Scientist: How does a small helical protein hold on to a surface where acidic loops lie beside strands bearing greasy and aromatic side chains? That is the problem posed by this site on the outer-membrane lipoprotein carrier protein from Pseudomonadota.

The target sequence is: MRKLLVLFLAFAAGVAHAGAREQMDVFSNGVQGLAASFEQRVYDADGTLKETSSGTVQLQAPRQFRWEYVKPYPQLIVADGDHIWIYDPDMEQVTVRQQSLEEQNSPLAMLIDIGQMERQFKVTEGGQGQGLAWLELVPRKPDEAPFDRARLGFGPAGLARMEMFDGLGQRTVMGFSSWKRNPAFAAGTFTFVKPEGVDQIGEVAESAQVIPLRD

The starting minibinder, of 93 residues, is: SEEEEEERRRVHFEIYEKLTKIREELLRRYEESGGRSEELERAFEELGEELRRVLEKAEEKKLISQLIYNFIYYEFLDIRREVRRLEEERRRR

Predicted starting complex, target first:
């Protein structure tokens, strides 16, 4: 119970200090879908907390996701593989954008396609901190990304924290809990059906491309 | 309240109209400049700053959320991505 126990703990601690990339690989191995609860905090450039929100996230390979904000106000983001829908039920409005193959809206979505993550980001070890092992993600094309960099913090239960730093100096901090790997998703989870009476802002059609003259 | 909802709808519509006009202007400058990257980058910066000011004012007044702010700004960045794709295709001809 004395020094031999410490030696075993040191060996286990060595395994527990495996790099964040290895922890990401373990977390994402064999994953075609993910679901979790989240809390989100947004800080402005001065470090002042601007917003706190919470909800759920669901991801399905190759490019489908559902972000559902529950508190303080309901908001829904659905990527169906072709379009991204942003729905505000209190305002009875939806915006829609085309989902391109090269476009990624969140580093989290790339956990179901690790190869895509490395094609779009420089992924490096960020070391240990706050009880987590960190990966640093920097967009390979920074002028085409919605953020300057992101960090993924892995703990014993998987991805525990994600931080995103945008070009305006704002920092979004997300904490995840209750991960489910390869859950059974109900039919329609990744499909948005516009409710009756909801105004649509934006176009779904192919005309959303930037080729107005047919070169 | 109904007054707040109407103001939010009006602001969302104004922001969408602004984004539409920005897309049209960037495409027009692309055609006129023959795809010169420096001129287009300056145009992107100018129009992006104009959009950002509208978005910041709306967010400060609580008329849009940070989520909607980010997605509208992301669509603006998509316009840049599409213009750069067109430049690359033209250079390869």
């Amino acid at each position: 119970m004395r020094k031999l126990l410490v030696l075993f703990l040191a060996f286990a601690a060595g395994v527990a200090h495996a790099g964040a990339r290895e922890q990401m690989d373990v977390f994402s191995n064999g994953v075609q879908g993910l679901a979790a609860s989240f809390e989100q905090r947004v800080y402005d450039a001065d470090g002042t907390l601007k917003e706190t929100s919470s909800g759920t996230v669901q991801l399905q390979a190759p490019r489908q996701f559902r972000w559902e904000y529950v508190k303080p106000y309901p908001q829904l983001i659905v990527a169906d593989g072709d379009h991204i829908w942003i729905y505000d039920p209190d305002m009875e409005q939806v915006t829609v954008r085309q989902q391109s193959l090269e476009e990624q809206n969140s580093p989290l979505a790339m956990l179901i396609d690790i190869g895509q993550m490395e094609r779009q980001f420089k992924v490096t070890e960020g070391g240990q901190g706050q009880g987590l092992a960190w990966l640093e993600l920097v967009p390979r094309k920074p002028d085409e990304a919605p953020f300057d960099r992101a960090r993924l913090g892995f703990g014993p239960a998987g991805l525990a924290r994600m931080e995103m730093f945008d070009g305006l100096g704002q920092r979004t901090v997300m904490g995840f809990s209750s991960w489910k790997r390869n859950p059974a998703f109900a039919a329609g989870t990744f499909t948005f059906v516009k409710p009756e009476g909801v105004d649509q802002i934006g176009e779904v059609a192919e005309s959303a491309q930037v080729i107005p003259l047919r070169d | 309240s109904e007054e707040e909802e109407e103001e939010r709808r009006r602001v969302h519509f104004e922001i969408y109209e602004k984004l539409t006009k920005i897309r049209e202007e960037l495409l027009r400058r692309y055609e006129e400049s023959g795809g010169r990257s420096e001129e287009l980058e300056r145009a992107f910066e100018e129009l992006g700053e104009e959009l950002r000011r509208v978005l910041e004012k709306a967010e400060e007044k609580k008329l849009i959320s940070q989520l909607i702010y980010n997605f509208i700004y992301y669509e603006f960045l998509d316009i840049r991505r599409e213009v750069r794709r067109l430049e690359e295709e033209r250079r390869r001809r």

Colleague: Bear in mind that the structures and binding outcomes are all computer predictions, with nothing measured.

Scientist: Do the binder mutations Y74R and R93K cost us anything in binding?

Colleague: Yes, predicted binding drops. Y74, in helix 3, rests against the target's N105 and P146, while the binder's terminal R93 has no lasting partner. The mutant cannot be placed reliably, so its contacts are unknown, but losing the aromatic ring seems the likelier cause.

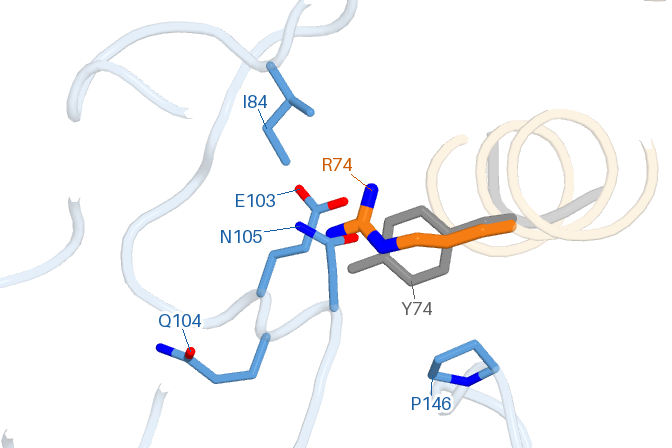
Y74R laid onto the earlier pose near target N105 and P146, with the old side chain gray, the new one orange and target residues blue. These views use one predicted model apiece and draw its polar contacts as dashes; only those that persist from model to model count as bonds in the text.

Scientist: Is binding preserved, improved or reduced following E82L and L86Y?

Colleague: Reduced, in the prediction. Neither helix 3 position touches the target consistently beforehand, and the mutant has no dependable pose, so the contacts don't explain this loss.

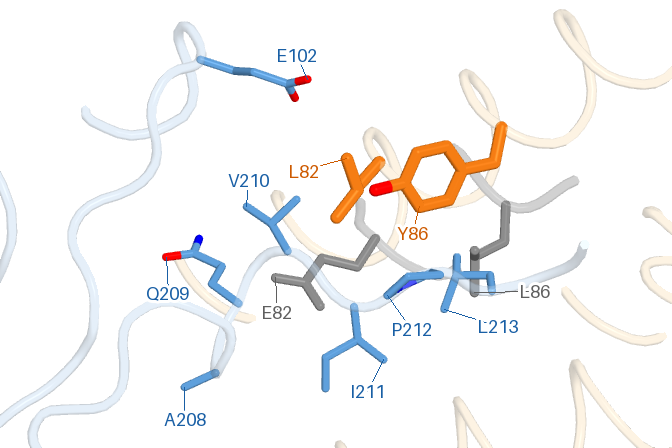
L86Y and E82L, with target E102 and the stretch from A208 to L213.

Scientist: What do F71V and E75G do to affinity?

Colleague: They lower the computed affinity. In helix 3, F71 lies against the target's I77 and I86, and E75 forms a salt bridge with target R97. Both side chains shrink, and the binder's placement becomes uncertain. Valine may be too short for that hydrophobic patch, though the pair doesn't separate the two effects.

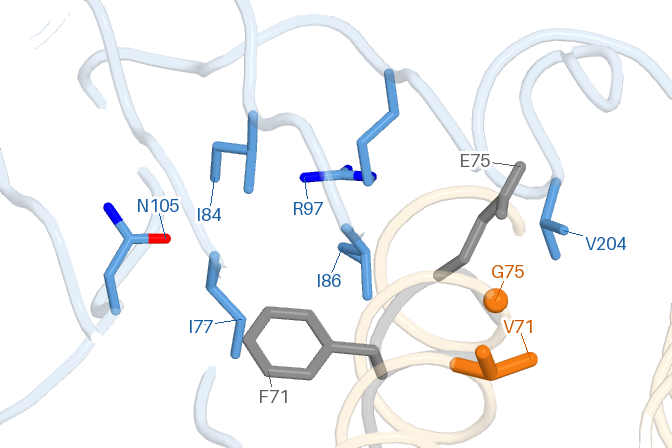
F71V and E75G, with target I77, I86 and R97.

Scientist: If the binder carried L63Y and E75M, would binding get stronger?

Colleague: No, it is predicted to weaken. L63, in a binder loop, only grazes target M91, and methionine cannot reproduce E75's charge pairing with target R97. No convincing pose emerges, and either mutation could be responsible. The starting sequence remains our working design.

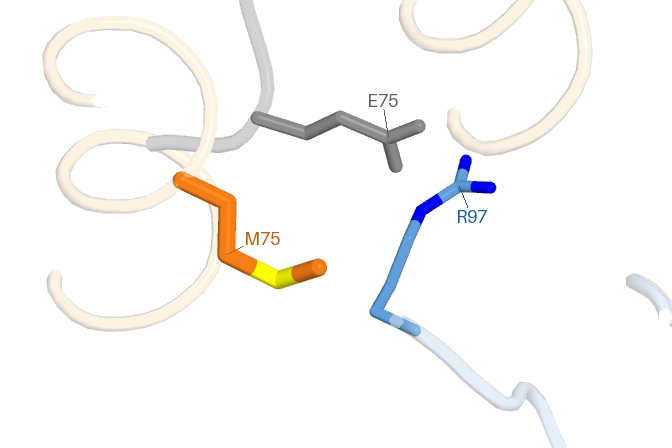
E75M beside target R97.

Scientist: Is there a cost to L67A with Y73L?

Colleague: No, the mutant gains predicted binding and becomes the working design. In helix 3, L67 presses against the target's Y69, Q75 and I77, whereas alanine just brushes the last two. Y73 has no regular partner, but leucine meets target P146. The binder's R9 and R80 also gain hydrogen bonds to the target backbone, though R80 loses a salt bridge. Relief of crowding at 67, new packing at 73, or both could explain it.

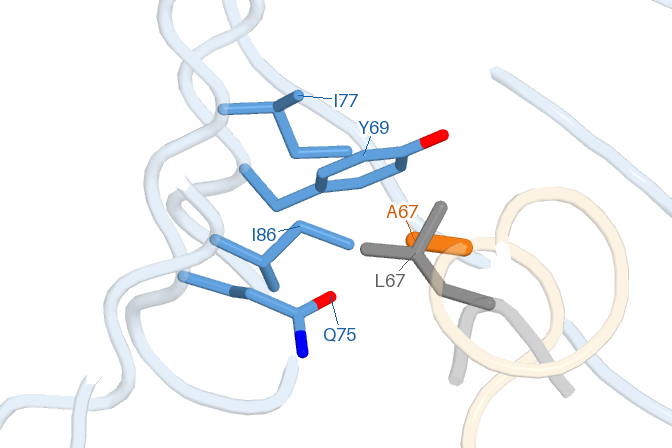
L67A, with target Y69, Q75 and I77.

Scientist: Do E5H and F71W preserve, improve or reduce binding?

Colleague: Modelled binding is preserved, and the working design stays. Position 5, in helix 1, skims target M91 either way. F71 now touches the target's I86, T95 and R97, while tryptophan meets its F65, I77 and I86. The patch appears to accept a larger ring, although the binder's L73 loses its packing.

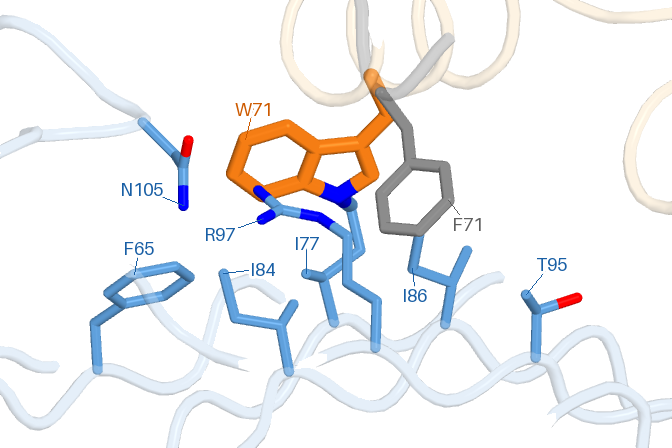
F71W, with target F65, I77, I86, T95 and R97.

Scientist: What happens to affinity with R9P and R84Y?

Colleague: Predicted affinity falls sharply, leaving no trustworthy pose. R9, in helix 1, hydrogen-bonds to the backbone of target M91 and pairs with target D199. R84, in helix 3, pairs with the target's D143 and E144. Both positive charges disappear, and proline probably disturbs helix 1 as well.

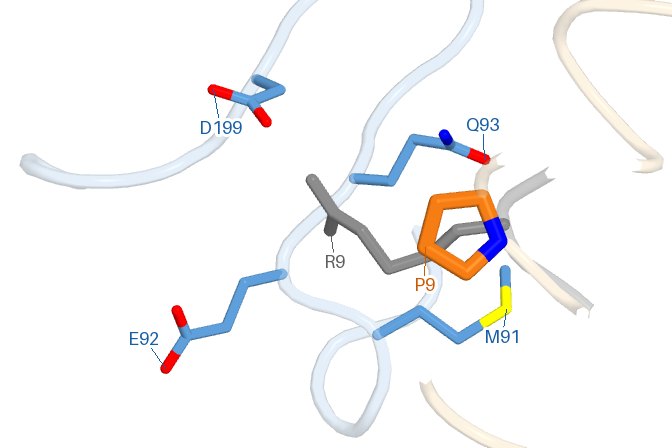
R9P laid onto the earlier pose, with target M91, E92, Q93 and D199.

Scientist: Would R9T with L73V make binding stronger?

Colleague: No, it is expected to weaken. Threonine only brushes the target's M91 and Q93, giving up arginine's hydrogen bond and salt bridge, and valine no longer holds target P146. No proline is involved here, so lost reach is a plausible cause at either position.

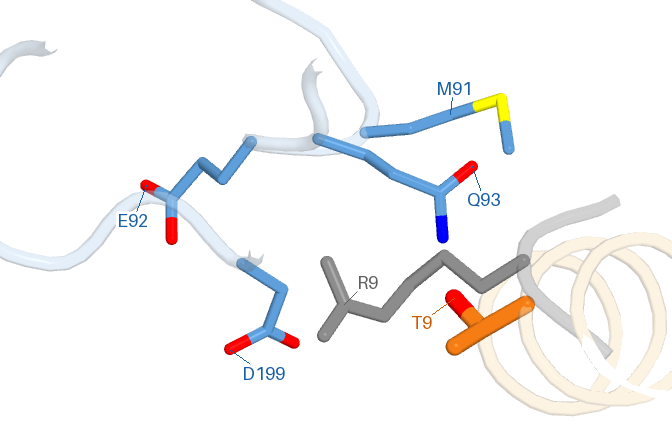
R9T, with target M91, E92, Q93 and D199.

Scientist: Do we give up any binding with E5R and E75G?

Colleague: No, there is a large predicted gain, and both join the working design. Where E5 hardly meets the target's D90 and M91, arginine hydrogen-bonds to the D90 backbone, lies against M91 and forms a salt bridge with target E92. G75 keeps little contact with target R97, but the backbone of binder F71 now hydrogen-bonds to that residue. Arginine plausibly suits the acidic patch, and glycine may allow a closer approach. E75G also appears in the weaker F71V mutant, so its own contribution is unsettled.

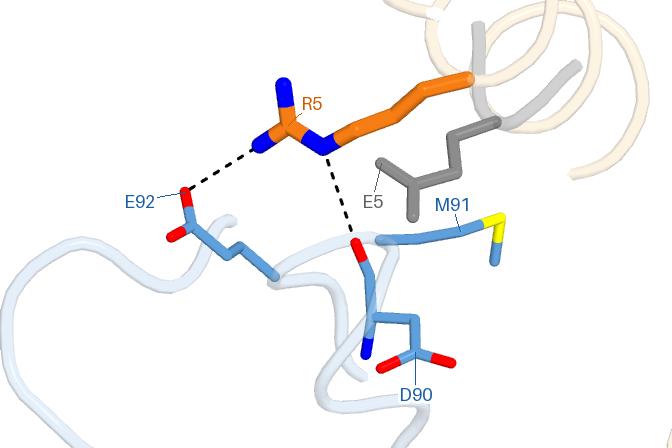
E5R, with target D90, M91 and E92.

Scientist: Following G75A and R84E, is binding preserved, improved or reduced?

Colleague: Reduced, as computed. Alanine restores packing against target R97, but E84 replaces salt bridges to the target's D143 and E144 with a negative charge near E144. Repulsion is a reasonable explanation, though the binder's R8 and H12 also lose polar contacts.

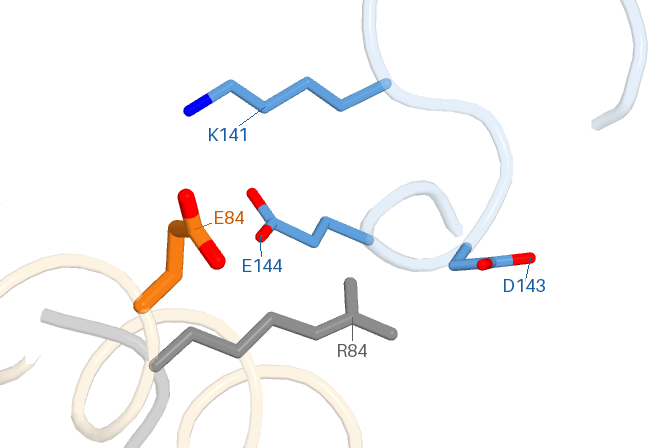
R84E, with target K141, D143 and E144.

Scientist: What do E59L and D78A do to affinity?

Colleague: They raise predicted affinity, and both are carried forward. E59, in helix 2, gives up a salt bridge to target K50, and leucine makes only glancing contacts. D78, in helix 3, gives up one to target R97, while alanine settles against the target's E102 and E103. The backbones of binder R9 and Q66 gain hydrogen bonds too. Removing negative charge near an acidic surface may be worth more than those bridges.

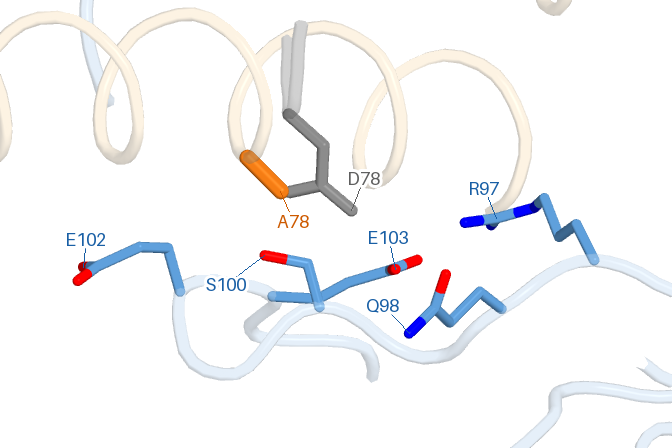
D78A, with target R97, E102 and E103.

Scientist: If it carried R81E and R85E, would it bind more tightly?

Colleague: No, modelled binding weakens. In helix 3, R81 hydrogen-bonds to the target backbone at E102 and E144 and pairs with E144's charge, while R85 pairs with target E102. In the mutant, E81 has no stable contact and E85 sits near a like charge. These target loops seem to prefer positive partners.

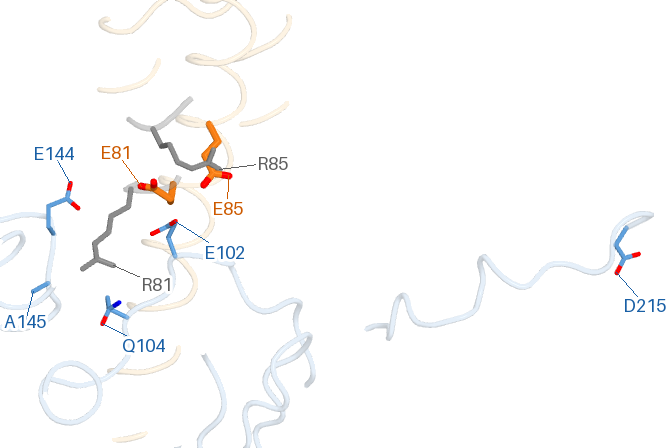
R81E and R85E, with target E102, Q104 and E144.

Scientist: Do H12Y and S65Q cost us anything?

Colleague: Yes, predicted binding declines. In helix 1, tyrosine keeps histidine's contact with target M91 and adds a hydrogen bond to target Q75. Binder loop position 65 bonds to that same glutamine before and after. The local contacts don't explain the decline, though elsewhere binder F71 trades target W67 for I84, and binder R80 loses target E144.

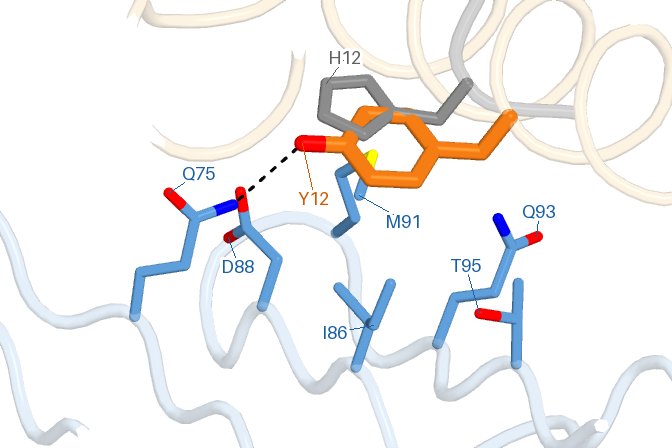
H12Y, with target Q75, M91 and Q93.

Scientist: Is binding preserved, improved or reduced with A67Y and L77V?

Colleague: Greatly reduced, by prediction. A67 touches target Y69, and tyrosine adds contacts with the target's E51 and Q75. However, the binder shifts, and its R5, R8 and R9 each lose a polar contact. Further along helix 3, L77 covers the target's E144, A145 and P146, while valine misses P146. Crowding at 67 would fit the earlier alanine result, but the shorter valine may share the blame.

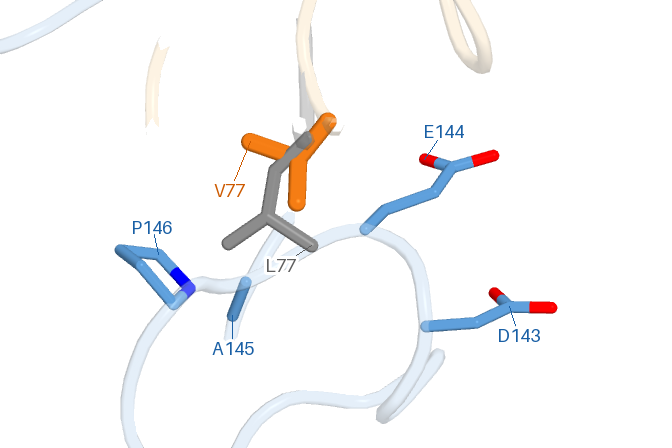
L77V, with target E144, A145 and P146.

Scientist: How do Y16E and L27V affect affinity?

Colleague: They lower the expected affinity. In helix 1, Y16 lies across the target's T95, I201 and G202 and hydrogen-bonds to its V96 backbone. Glutamate retains only the T95 and I201 contacts. V27 touches target P212, where L27 has no steady partner, but new contacts along the target's tail apparently don't compensate.

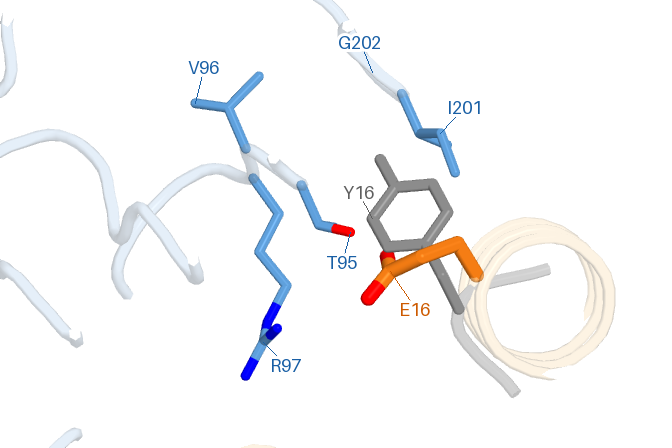
Y16E, with target T95, V96, I201 and G202.

Scientist: Would binding strengthen with A78G and R84P?

Colleague: No, it weakens in the prediction. Glycine reduces A78's packing against the target's E102 and E103 to a light touch on that loop, and proline loses R84's salt bridges. Both substitutions could also destabilize helix 3.

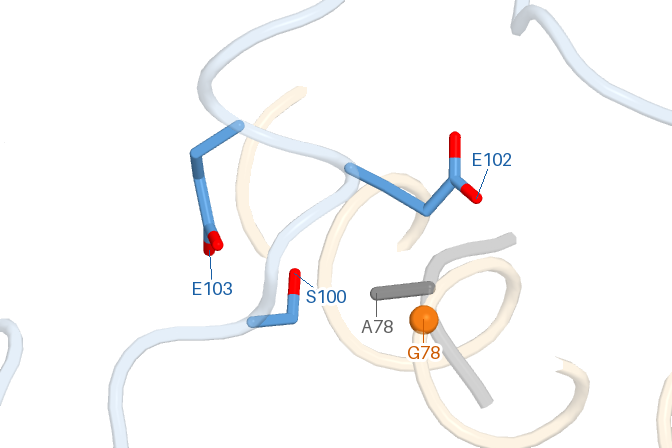
A78G, with target S100, E102 and E103.

Scientist: Is any binding lost with F13R and L73K?

Colleague: No, computed binding holds, and the working design is unchanged. In helix 1, arginine touches target I201 as phenylalanine does. Lysine keeps leucine's contact with target P146 and adds a hydrogen bond to its backbone. Their long carbon chains may stand in for the hydrophobic side chains.

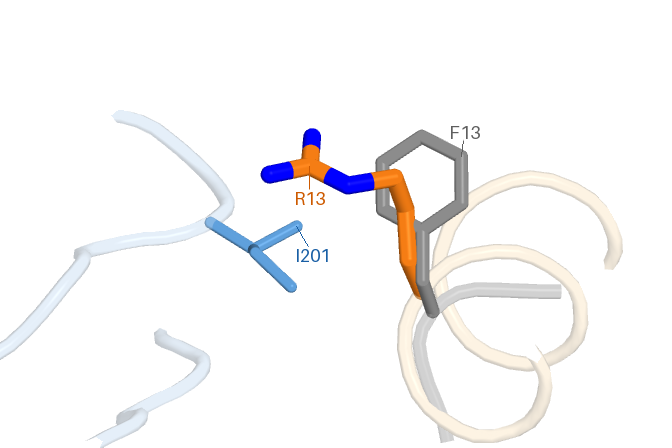
F13R beside target I201.

Scientist: Which design comes out best overall?

Colleague: The one carrying E5R, E59L, L67A, Y73L, E75G and D78A. It is predicted to bind far better than the start, with a confidently modelled interface.

Its sequence is: SEEEREERRRVHFEIYEKLTKIREELLRRYEESGGRSEELERAFEELGEELRRVLEKALEKKLISQAIYNFILYGFLAIRREVRRLEEERRRR

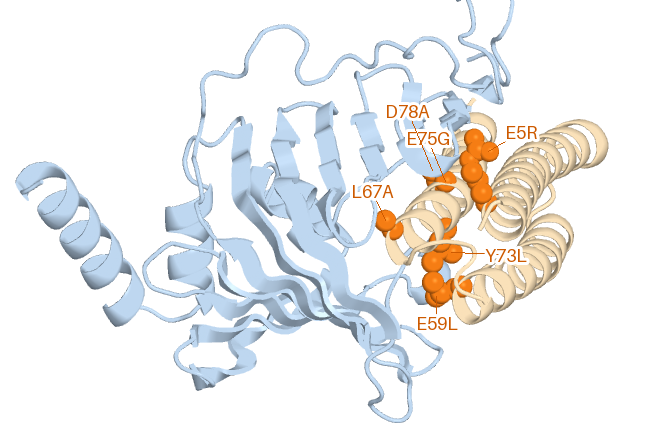
The whole final complex, with the target pale blue, the binder pale orange and side chains that differ from the start as orange spheres.

Scientist: So what does this target want from a binder?

Colleague: The predictions favor long, positive side chains facing its acidic patches. On helix 1, R5, R8 and R9 pair with the target's E92, D88 and D199, respectively. On helix 3, R80, R81, R84 and R85 engage the target's D143, E144 and E102.

They also favor aromatic and aliphatic packing: binder Y16 against target T95 and I201, a large ring at binder position 71 in the hydrophobic patch around target F65 and I77, and binder Y74 and L77 around target P146. Small residues appear to suit binder positions 67, 75 and 78, with alanine the apparent choice over glycine at 78. Binder positions 13 and 73 tolerate long, positive replacements.

The predictions argue against acidic residues facing the acidic loops, proline within the helices, bulk at binder position 67 and shortening the side chains that anchor the interface. Because the mutations come in pairs, each of these single-position preferences remains an inference.